# Minibinder designs against a 3CxxC-type domain-containing protein

The target was a 3CxxC-type domain-containing protein from Sordariomycetes.

Target sequence: MSTETRFSFMFPSLHDEIVDAVTEDMGEPWFNHDEDDVHADNEYATHVMGRFTCDNPTCSKGSWGSKKVAILIQRYRNNGYNAIVFNQRCGSCNALGTFEIDEKSYIERVAYRLKKWAGVRMERQPYSTKKGLPHRRELCEGCRLGYCQEG

Starting binder: NRRRRLRRRALYLIMFLKAQPGEEGRIYEKMAELIRQAGLSNEEAVKKMIRKLIKEEYGDQLSEEEIDIMVDFAYRQLKNMVKEEEEEQQ

The predicted pose of the binder on its target:
Amino acid sequence: MSTETRFSFMFPSLHDEIVDAVTEDMGEPWFNHDEDDVHADNEYATHVMGRFTCDNPTCSKGSWGSKKVAILIQRYRNNGYNAIVFNQRCGSCNALGTFEIDEKSYIERVAYRLKKWAGVRMERQPYSTKKGLPHRRELCEGCRLGYCQEG
Amino acid sequence: NRRRRLRRRALYLIMFLKAQPGEEGRIYEKMAELIRQAGLSNEEAVKKMIRKLIKEEYGDQLSEEEIDIMVDFAYRQLKNMVKEEEEEQQ
Repeated sequence: MSTETRFSFMFPSLHDEIVDAVTEDMGEPWFNHDEDDVHADNEYATHVMGRFTCDNPTCSKGSWGSKKVAILIQRYRNNGYNAIVFNQRCGSCNALGTFEIDEKSYIERVAYRLKKWAGVRMERQPYSTKKGLPHRRELCEGCRLGYCQEG
Repeated sequence: NRRRRLRRRALYLIMFLKAQPGEEGRIYEKMAELIRQAGLSNEEAVKKMIRKLIKEEYGDQLSEEEIDIMVDFAYRQLKNMVKEEEEEQQ
């Protein structure tokens, strides 16, 4: 039935890595396992990376990587949080499947957001250096504006 | 908490659509464009599109009143997301 489609994932197994990344700066966070908890007091959407695998056993493509996987980070009282990572359909089968998250990207994004919400002074994340520091004419710049999205 | 859960599910559906590179993502972009153009006929059109998507995904499980709750909330969230996207691009 339609309600069993897996639109999103959580990664509670990465919580220890988040604790390690933020506790010295903001205190120990707790992971909220309830994705339906409506009491978030802040939320922020951004992107992580990873690799999707199609659930269709006859799929000729099988899997694909993405650098723009949507994630919604939610804050709860007393340093609580979770993060909802959204699935993508297979371009060949239209099926939903599984996702292997790039753990470094997840940890960087979630830890950064939690510390920012806690008021911690933040160094700007290093972003991928464009080779030859190309300038603002390319499509990847669509940025008229310095909104380079790598993160 | 039933209404709140429906609202949360509606939000996740809209975010899921935005995340798709294929047809569902194009439907999101069409709705976003209608919202940017504004007007009551465009609002009605977007709500009809949302309602169709909700019925396709959840129709056998929800009353018409519950679908109405989801459509209204999804529309409001979509407007907010479109507004935030425009502000970030400036």

All structures and binding outcomes here were computed, not measured.

## Design 1

The swap was A to G at position 19, in the binder's first helix, where alanine grazed target A70, F86 and Q88. The binder ended up with better predicted binding, and this design became the parent for further swaps.

The G19 backbone hydrogen-bonded to target Q88. The binder shifted, adding packing on target L72 and A45 while losing some on R89 and F7. Removing the methyl group probably let the helix settle closer.

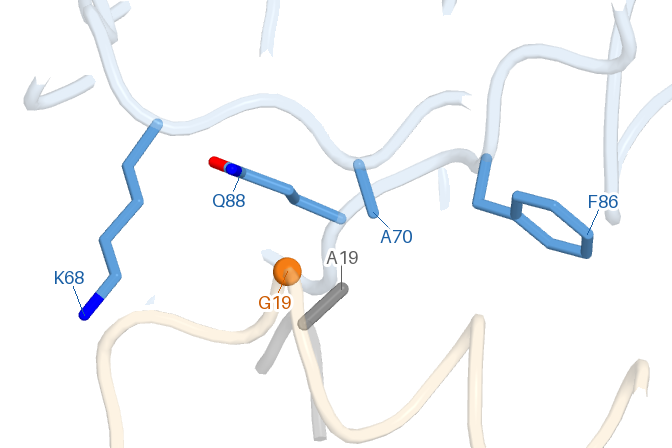
A to G at position 19, with the old side chain gray, the new residue orange, and target K68, A70, F86 and Q88 blue. Only one of the repeated predictions is pictured each time, with dashes for its possible hydrogen bonds; only those that persist from model to model count as bonds in the text.

## Design 2

The swaps were R to Q at position 4, L to M at 11 and E to G at 85. R4 had touched target V38 and hydrogen-bonded to H39, L11 had rested on target L72, and E85 had no lasting contact. The predicted verdict was a loss.

Q4 kept only target V38, and M11 still met target L72. The binder moved, breaking Y12's hydrogen bond to target Q74 and E88's salt bridge to target R113. Glutamine's shorter reach may have contributed.

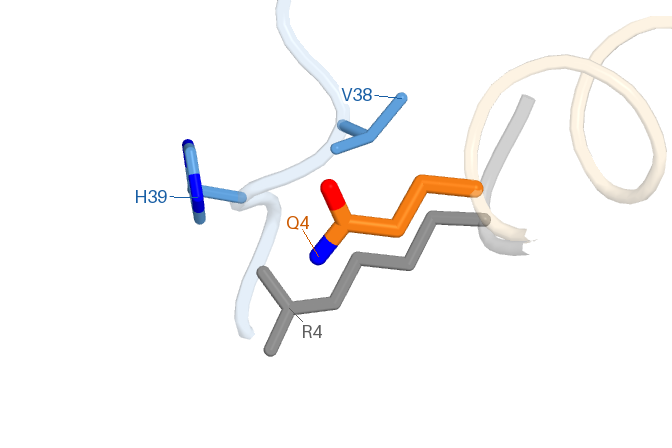
R to Q at position 4, with target V38 and H39.

## Design 3

K to F at position 18 replaced a lysine lying against target A45, T46, H47 and A70. Made in the parent, the swap impaired predicted binding.

F18 found no stable partner, and the binder shifted, losing hydrogen bonds to target H39 and Q74. In this parent, the rigid ring apparently did not settle where the flexible lysine had.

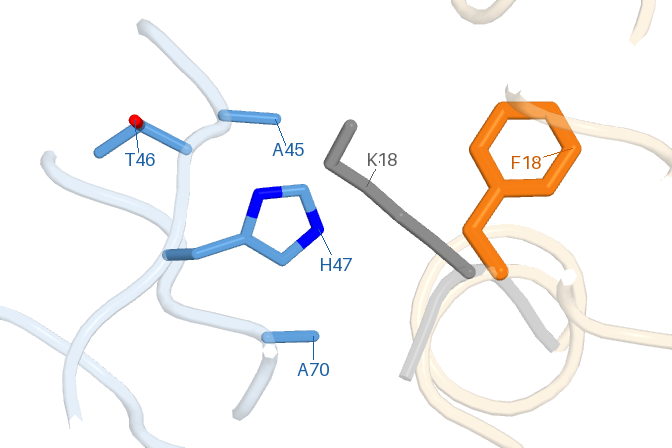
K to F at position 18, with target A45, T46, H47 and A70.

## Design 4

This design combined R to K at position 8, Y to H at 12 and M to G at 15. R8 had formed a salt bridge with target D36. Y12 had hydrogen-bonded to target E35 and Q74 and, like M15, covered target L72 and F86. The variant's modelled hold was much weaker.

K8 kept only target V38, while H12 and G15 hardly reached the surface. Stripping large side chains from a hydrophobic patch probably cost much, though no swap was isolated.

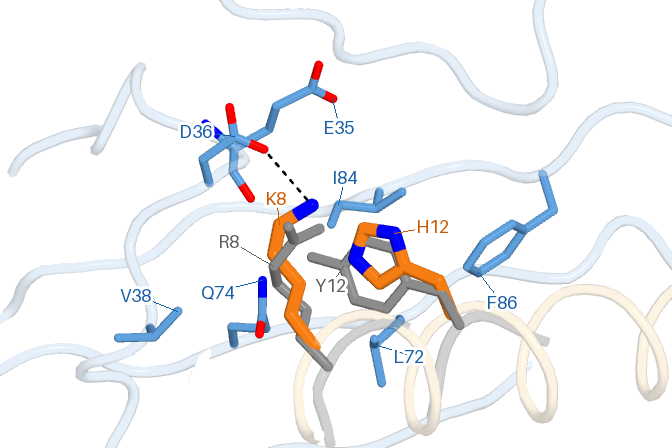
R to K at position 8 and Y to H at 12, with target E35, D36, L72, Q74 and F86.

## Design 5

The swaps were E to D at position 29 and E to K at 85. E29 had only brushed target K68, and E85 had no regular partner. Predicted binding ended up far worse.

Neither new residue engaged the target, but the binder shifted, parting K18 from target A45 and T46 and breaking Y12's bond to target Q74. The swapped residues' own contacts did not explain so large a loss.

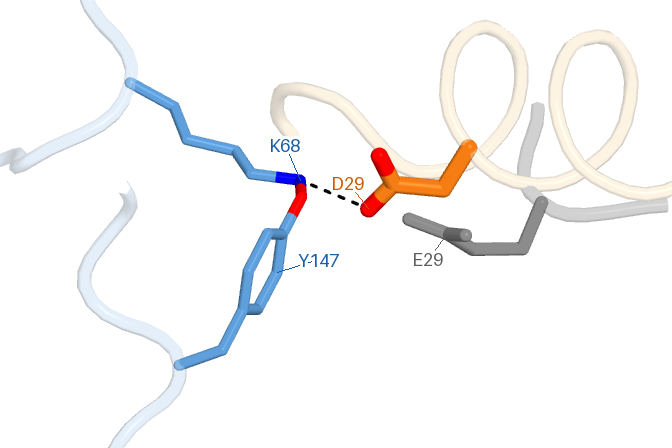
E to D at position 29, with target K68 and Y147 and the old binder laid onto the new pose.

## Design 6

M to W at position 15 came with F to D at 16. M15 had nestled among target A45, A70, I71, L72 and F86, and F16 against target F7, R89 and L96. The computed verdict was a large loss.

The binder took a different pose, with W15 on target A45, T46, H47 and A70, and D16 unengaged. Tryptophan may have been too bulky for methionine's site, and aspartate too polar for phenylalanine's.

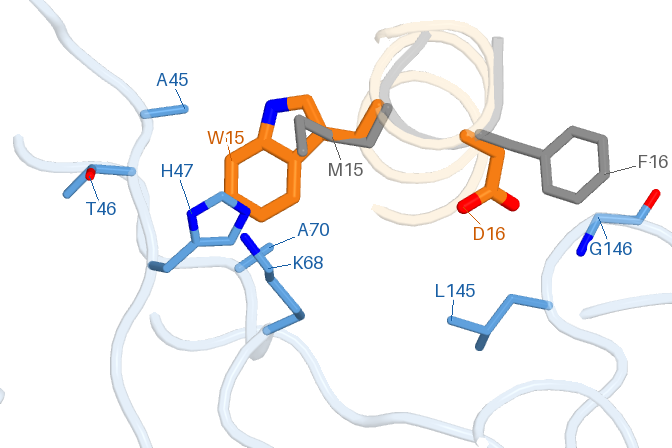
M to W at position 15 and F to D at 16, with target A45, T46, H47 and A70 and the old binder laid onto the new pose.

## Design 7

The swaps were R to Y at position 8, Y to N at 12 and F to Y at 16. The old residues had touched, respectively, target D36 and V38, the patch around F86, and the site around L96. Together the swaps severely impaired predicted binding.

The binder could not be placed reliably, leaving its contacts unknown. Losing the aromatic ring at position 12 was one plausible cause.

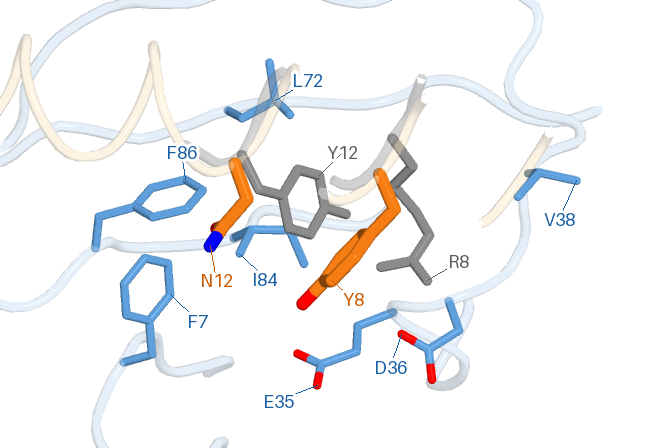
R to Y at position 8 and Y to N at 12, laid onto the parent's pose, with target D36, V38, L72 and F86.

## Design 8

This design carried R to F at position 4, M to L at 15 and M to I at 81. R4 had contacted target V38 and H39, M15 the target's hydrophobic patch, and M81 target A45. The variant's predicted grip was weaker.

F4 lost target H39, L15 reached only target L72 and F86, and I81 kept its contact. Shorter, branched leucine may have filled the patch less well, and phenylalanine could not replace arginine's hydrogen bond.

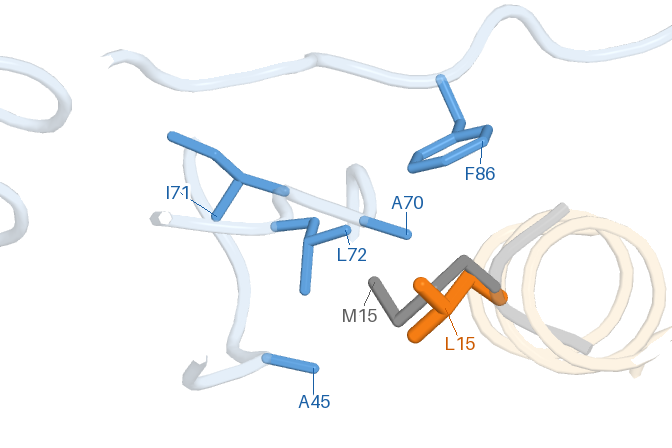
M to L at position 15, with target A45, A70, I71, L72 and F86.

## Design 9

R to K at position 9 and Q to I at 77 changed residues without lasting target contacts. The binder ended up with better predicted binding and became the parent.

Neither new side chain engaged the target. Binder R7 gained a salt bridge to target E43, while links to target Q74 and R113 disappeared. The contacts gave no clear reason for the gain.

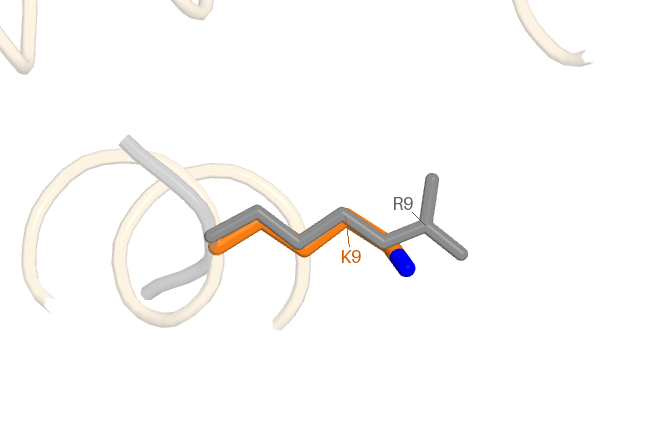
R to K at position 9, with no target residue near enough to draw.

## Design 10

D to E at position 68 lengthened a fourth-helix residue that had no target partner. The predicted verdict was neutral, so the parent stayed.

Although the pose shifted, E68 also remained unengaged. Keeping the same charge outside the interface presumably mattered little.

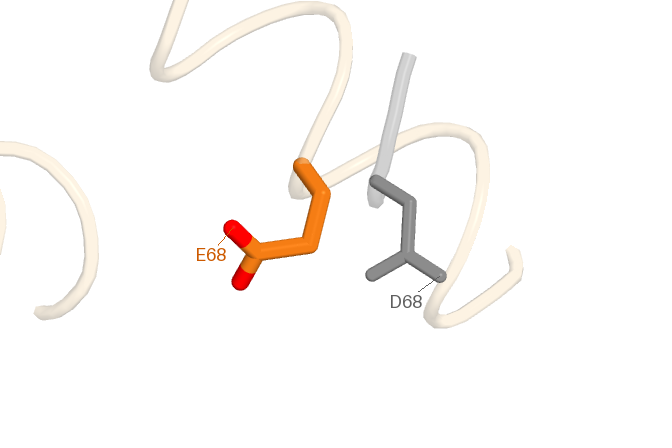
D to E at position 68, with no target residue near enough to draw.

## Design 11

The swaps were N to Q at position 1, L to A at 11 and E to Q at 24. N1 had been free, L11 had leaned on target E43 and L72, and E24 had formed a salt bridge with target R89. These changes greatly impaired modelled binding.

No dependable pose emerged. Alanine's smaller surface, the missing charge at position 24, or both could have been responsible.

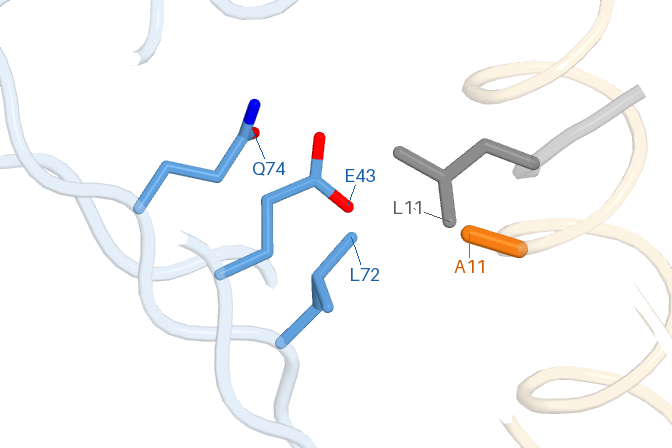
L to A at position 11, with target E43, L72 and Q74.

## Design 12

This design combined L to F at position 13, K to R at 18 and I to L at 27. Only K18 had consistently touched the target, at A45 and H47. The predicted hold was essentially unchanged, and the parent was kept.

R18 lay against target A45 and hydrogen-bonded to its backbone, while F13 and L27 stayed unengaged. Links to target Q74 and R113 returned without evident benefit. Arginine seemed an adequate substitute for lysine.

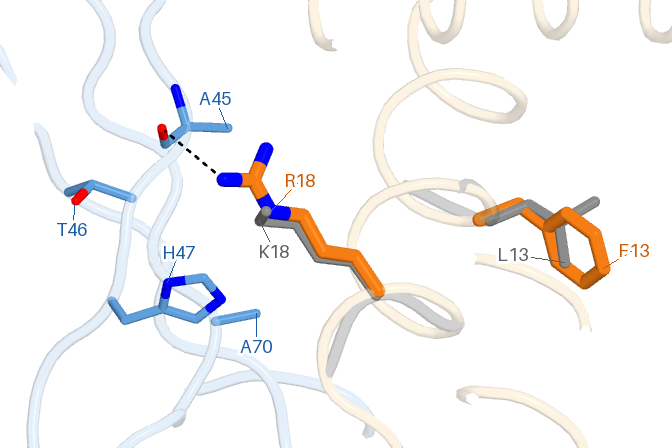
K to R at position 18 and L to F at 13, with target A45, T46, H47 and A70.

## Design 13

The swaps were R to I at position 7 and E to D at 57. R7 had paired with target E43, and E57 had skimmed target F7. Computed binding ended up much worse.

Neither replacement held a contact, and binder L11, M15 and K18 each lost some packing. The salt bridge may have helped seat the first helix, though its removal was not tested alone.

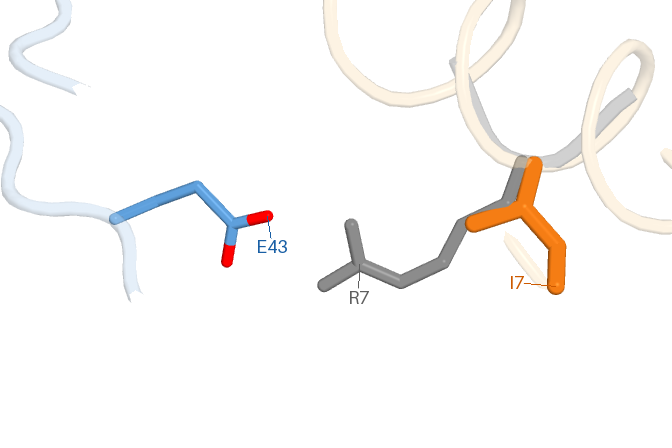
R to I at position 7, with target E43.

## Design 14

This design carried R to K at position 8, K to F at 18 and M to E at 49. R8 had contacted target D36 and V38, K18 had touched target A45 and H47, and M49 had no partner. The predicted verdict was a gain, making this the parent.

K8 hydrogen-bonded to target Q74 and the D37 backbone, F18 covered target A45, H47 and A70, and Y12 regained its bond to target Q74. E49 stayed unengaged. F18 alone had hurt in design 3, so its fit probably depended on the surrounding swaps.

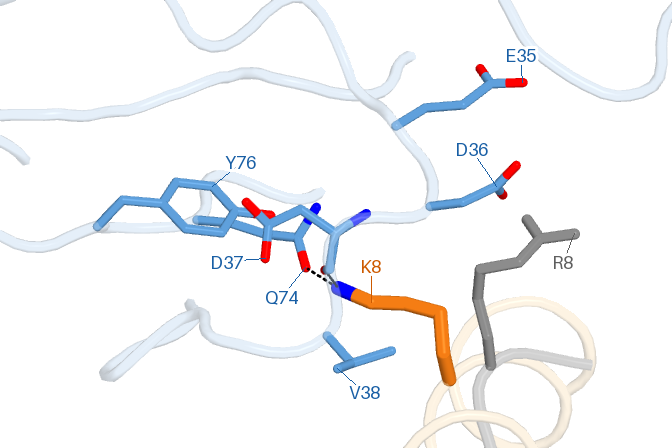
R to K at position 8, with target D36, D37, V38 and Q74.

## Design 15

M to L at position 15 came with E to D at 88. M15 had touched target A45, I71, L72 and F86, while E88 had packed against and hydrogen-bonded to target Y44. The variant's modelled hold was weaker.

L15 lost target I71, and D88 kept its hydrogen bond but lost its packing. Both shorter side chains probably covered the surface less fully.

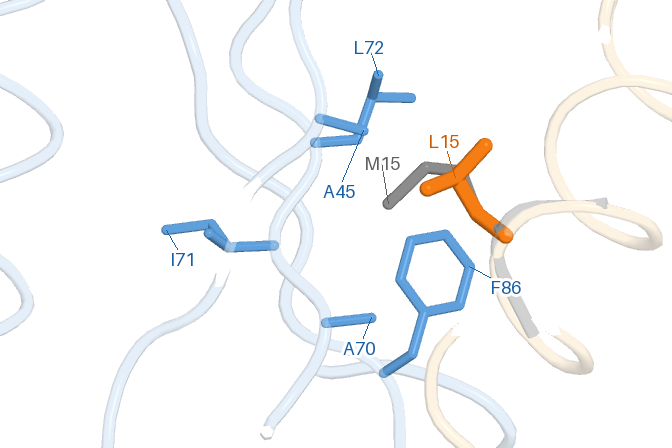
M to L at position 15, with target A45, A70, I71, L72 and F86.

## Design 16

The swaps were L to E at position 11 and Q to E at 20. L11 had rested on target E43 and L72, and Q20 had hydrogen-bonded to the backbone of target N87 and R89. In the parent, the pair sharply impaired predicted binding.

The binder's placement became uncertain. E11 may have repelled target E43, and glutamate at position 20 lacked glutamine's hydrogen-bond donor.

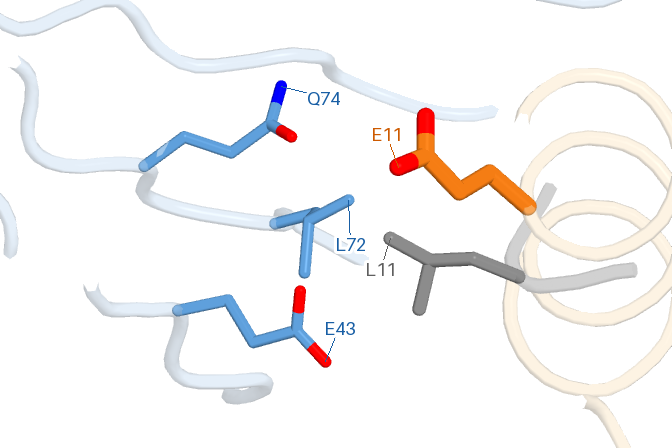
L to E at position 11, laid onto the parent's pose, with target E43, L72 and Q74.

## What the predictions favored

Design 14 was the best overall, with far better predicted binding than the start. It carried K8, K9, F18, G19, E49 and I77.

Final binder: NRRRRLRKKALYLIMFLFGQPGEEGRIYEKMAELIRQAGLSNEEAVKKEIRKLIKEEYGDQLSEEEIDIMVDFAYRILKNMVKEEEEEQQ

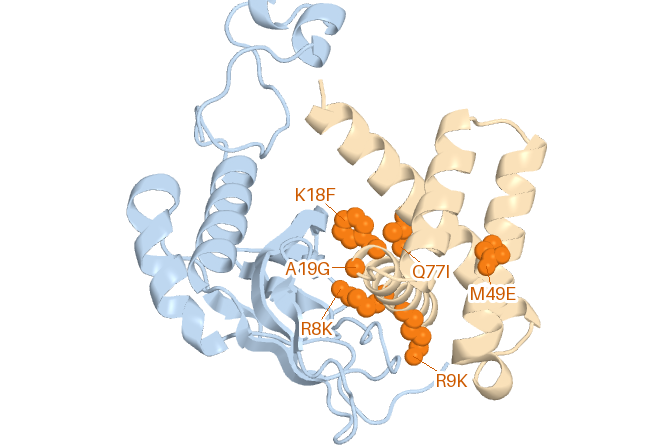
The final complex, with the target pale blue, the binder pale orange and side chains differing from the start as orange spheres.

The predictions favored a first helix with a hydrophobic face: L11, Y12 and flexible M15 over the target's L72 and F86 patch, and F16 against target F7, R89 and L96. Glycine suited position 19, beside target Q88. Position 18 accepted lysine, arginine or, depending on context, phenylalanine.

Polar contacts ringed this core. Binder R7 and E24 paired with oppositely charged target E43 and R89, R4 reached target H39, K8 and Q20 bonded to the target backbone, and E88 met target Y44.

Mostly on the evidence of combined swaps, the predictions favored keeping those two salt bridges and avoiding smaller or acidic residues in the core, as well as leucine or tryptophan at position 15.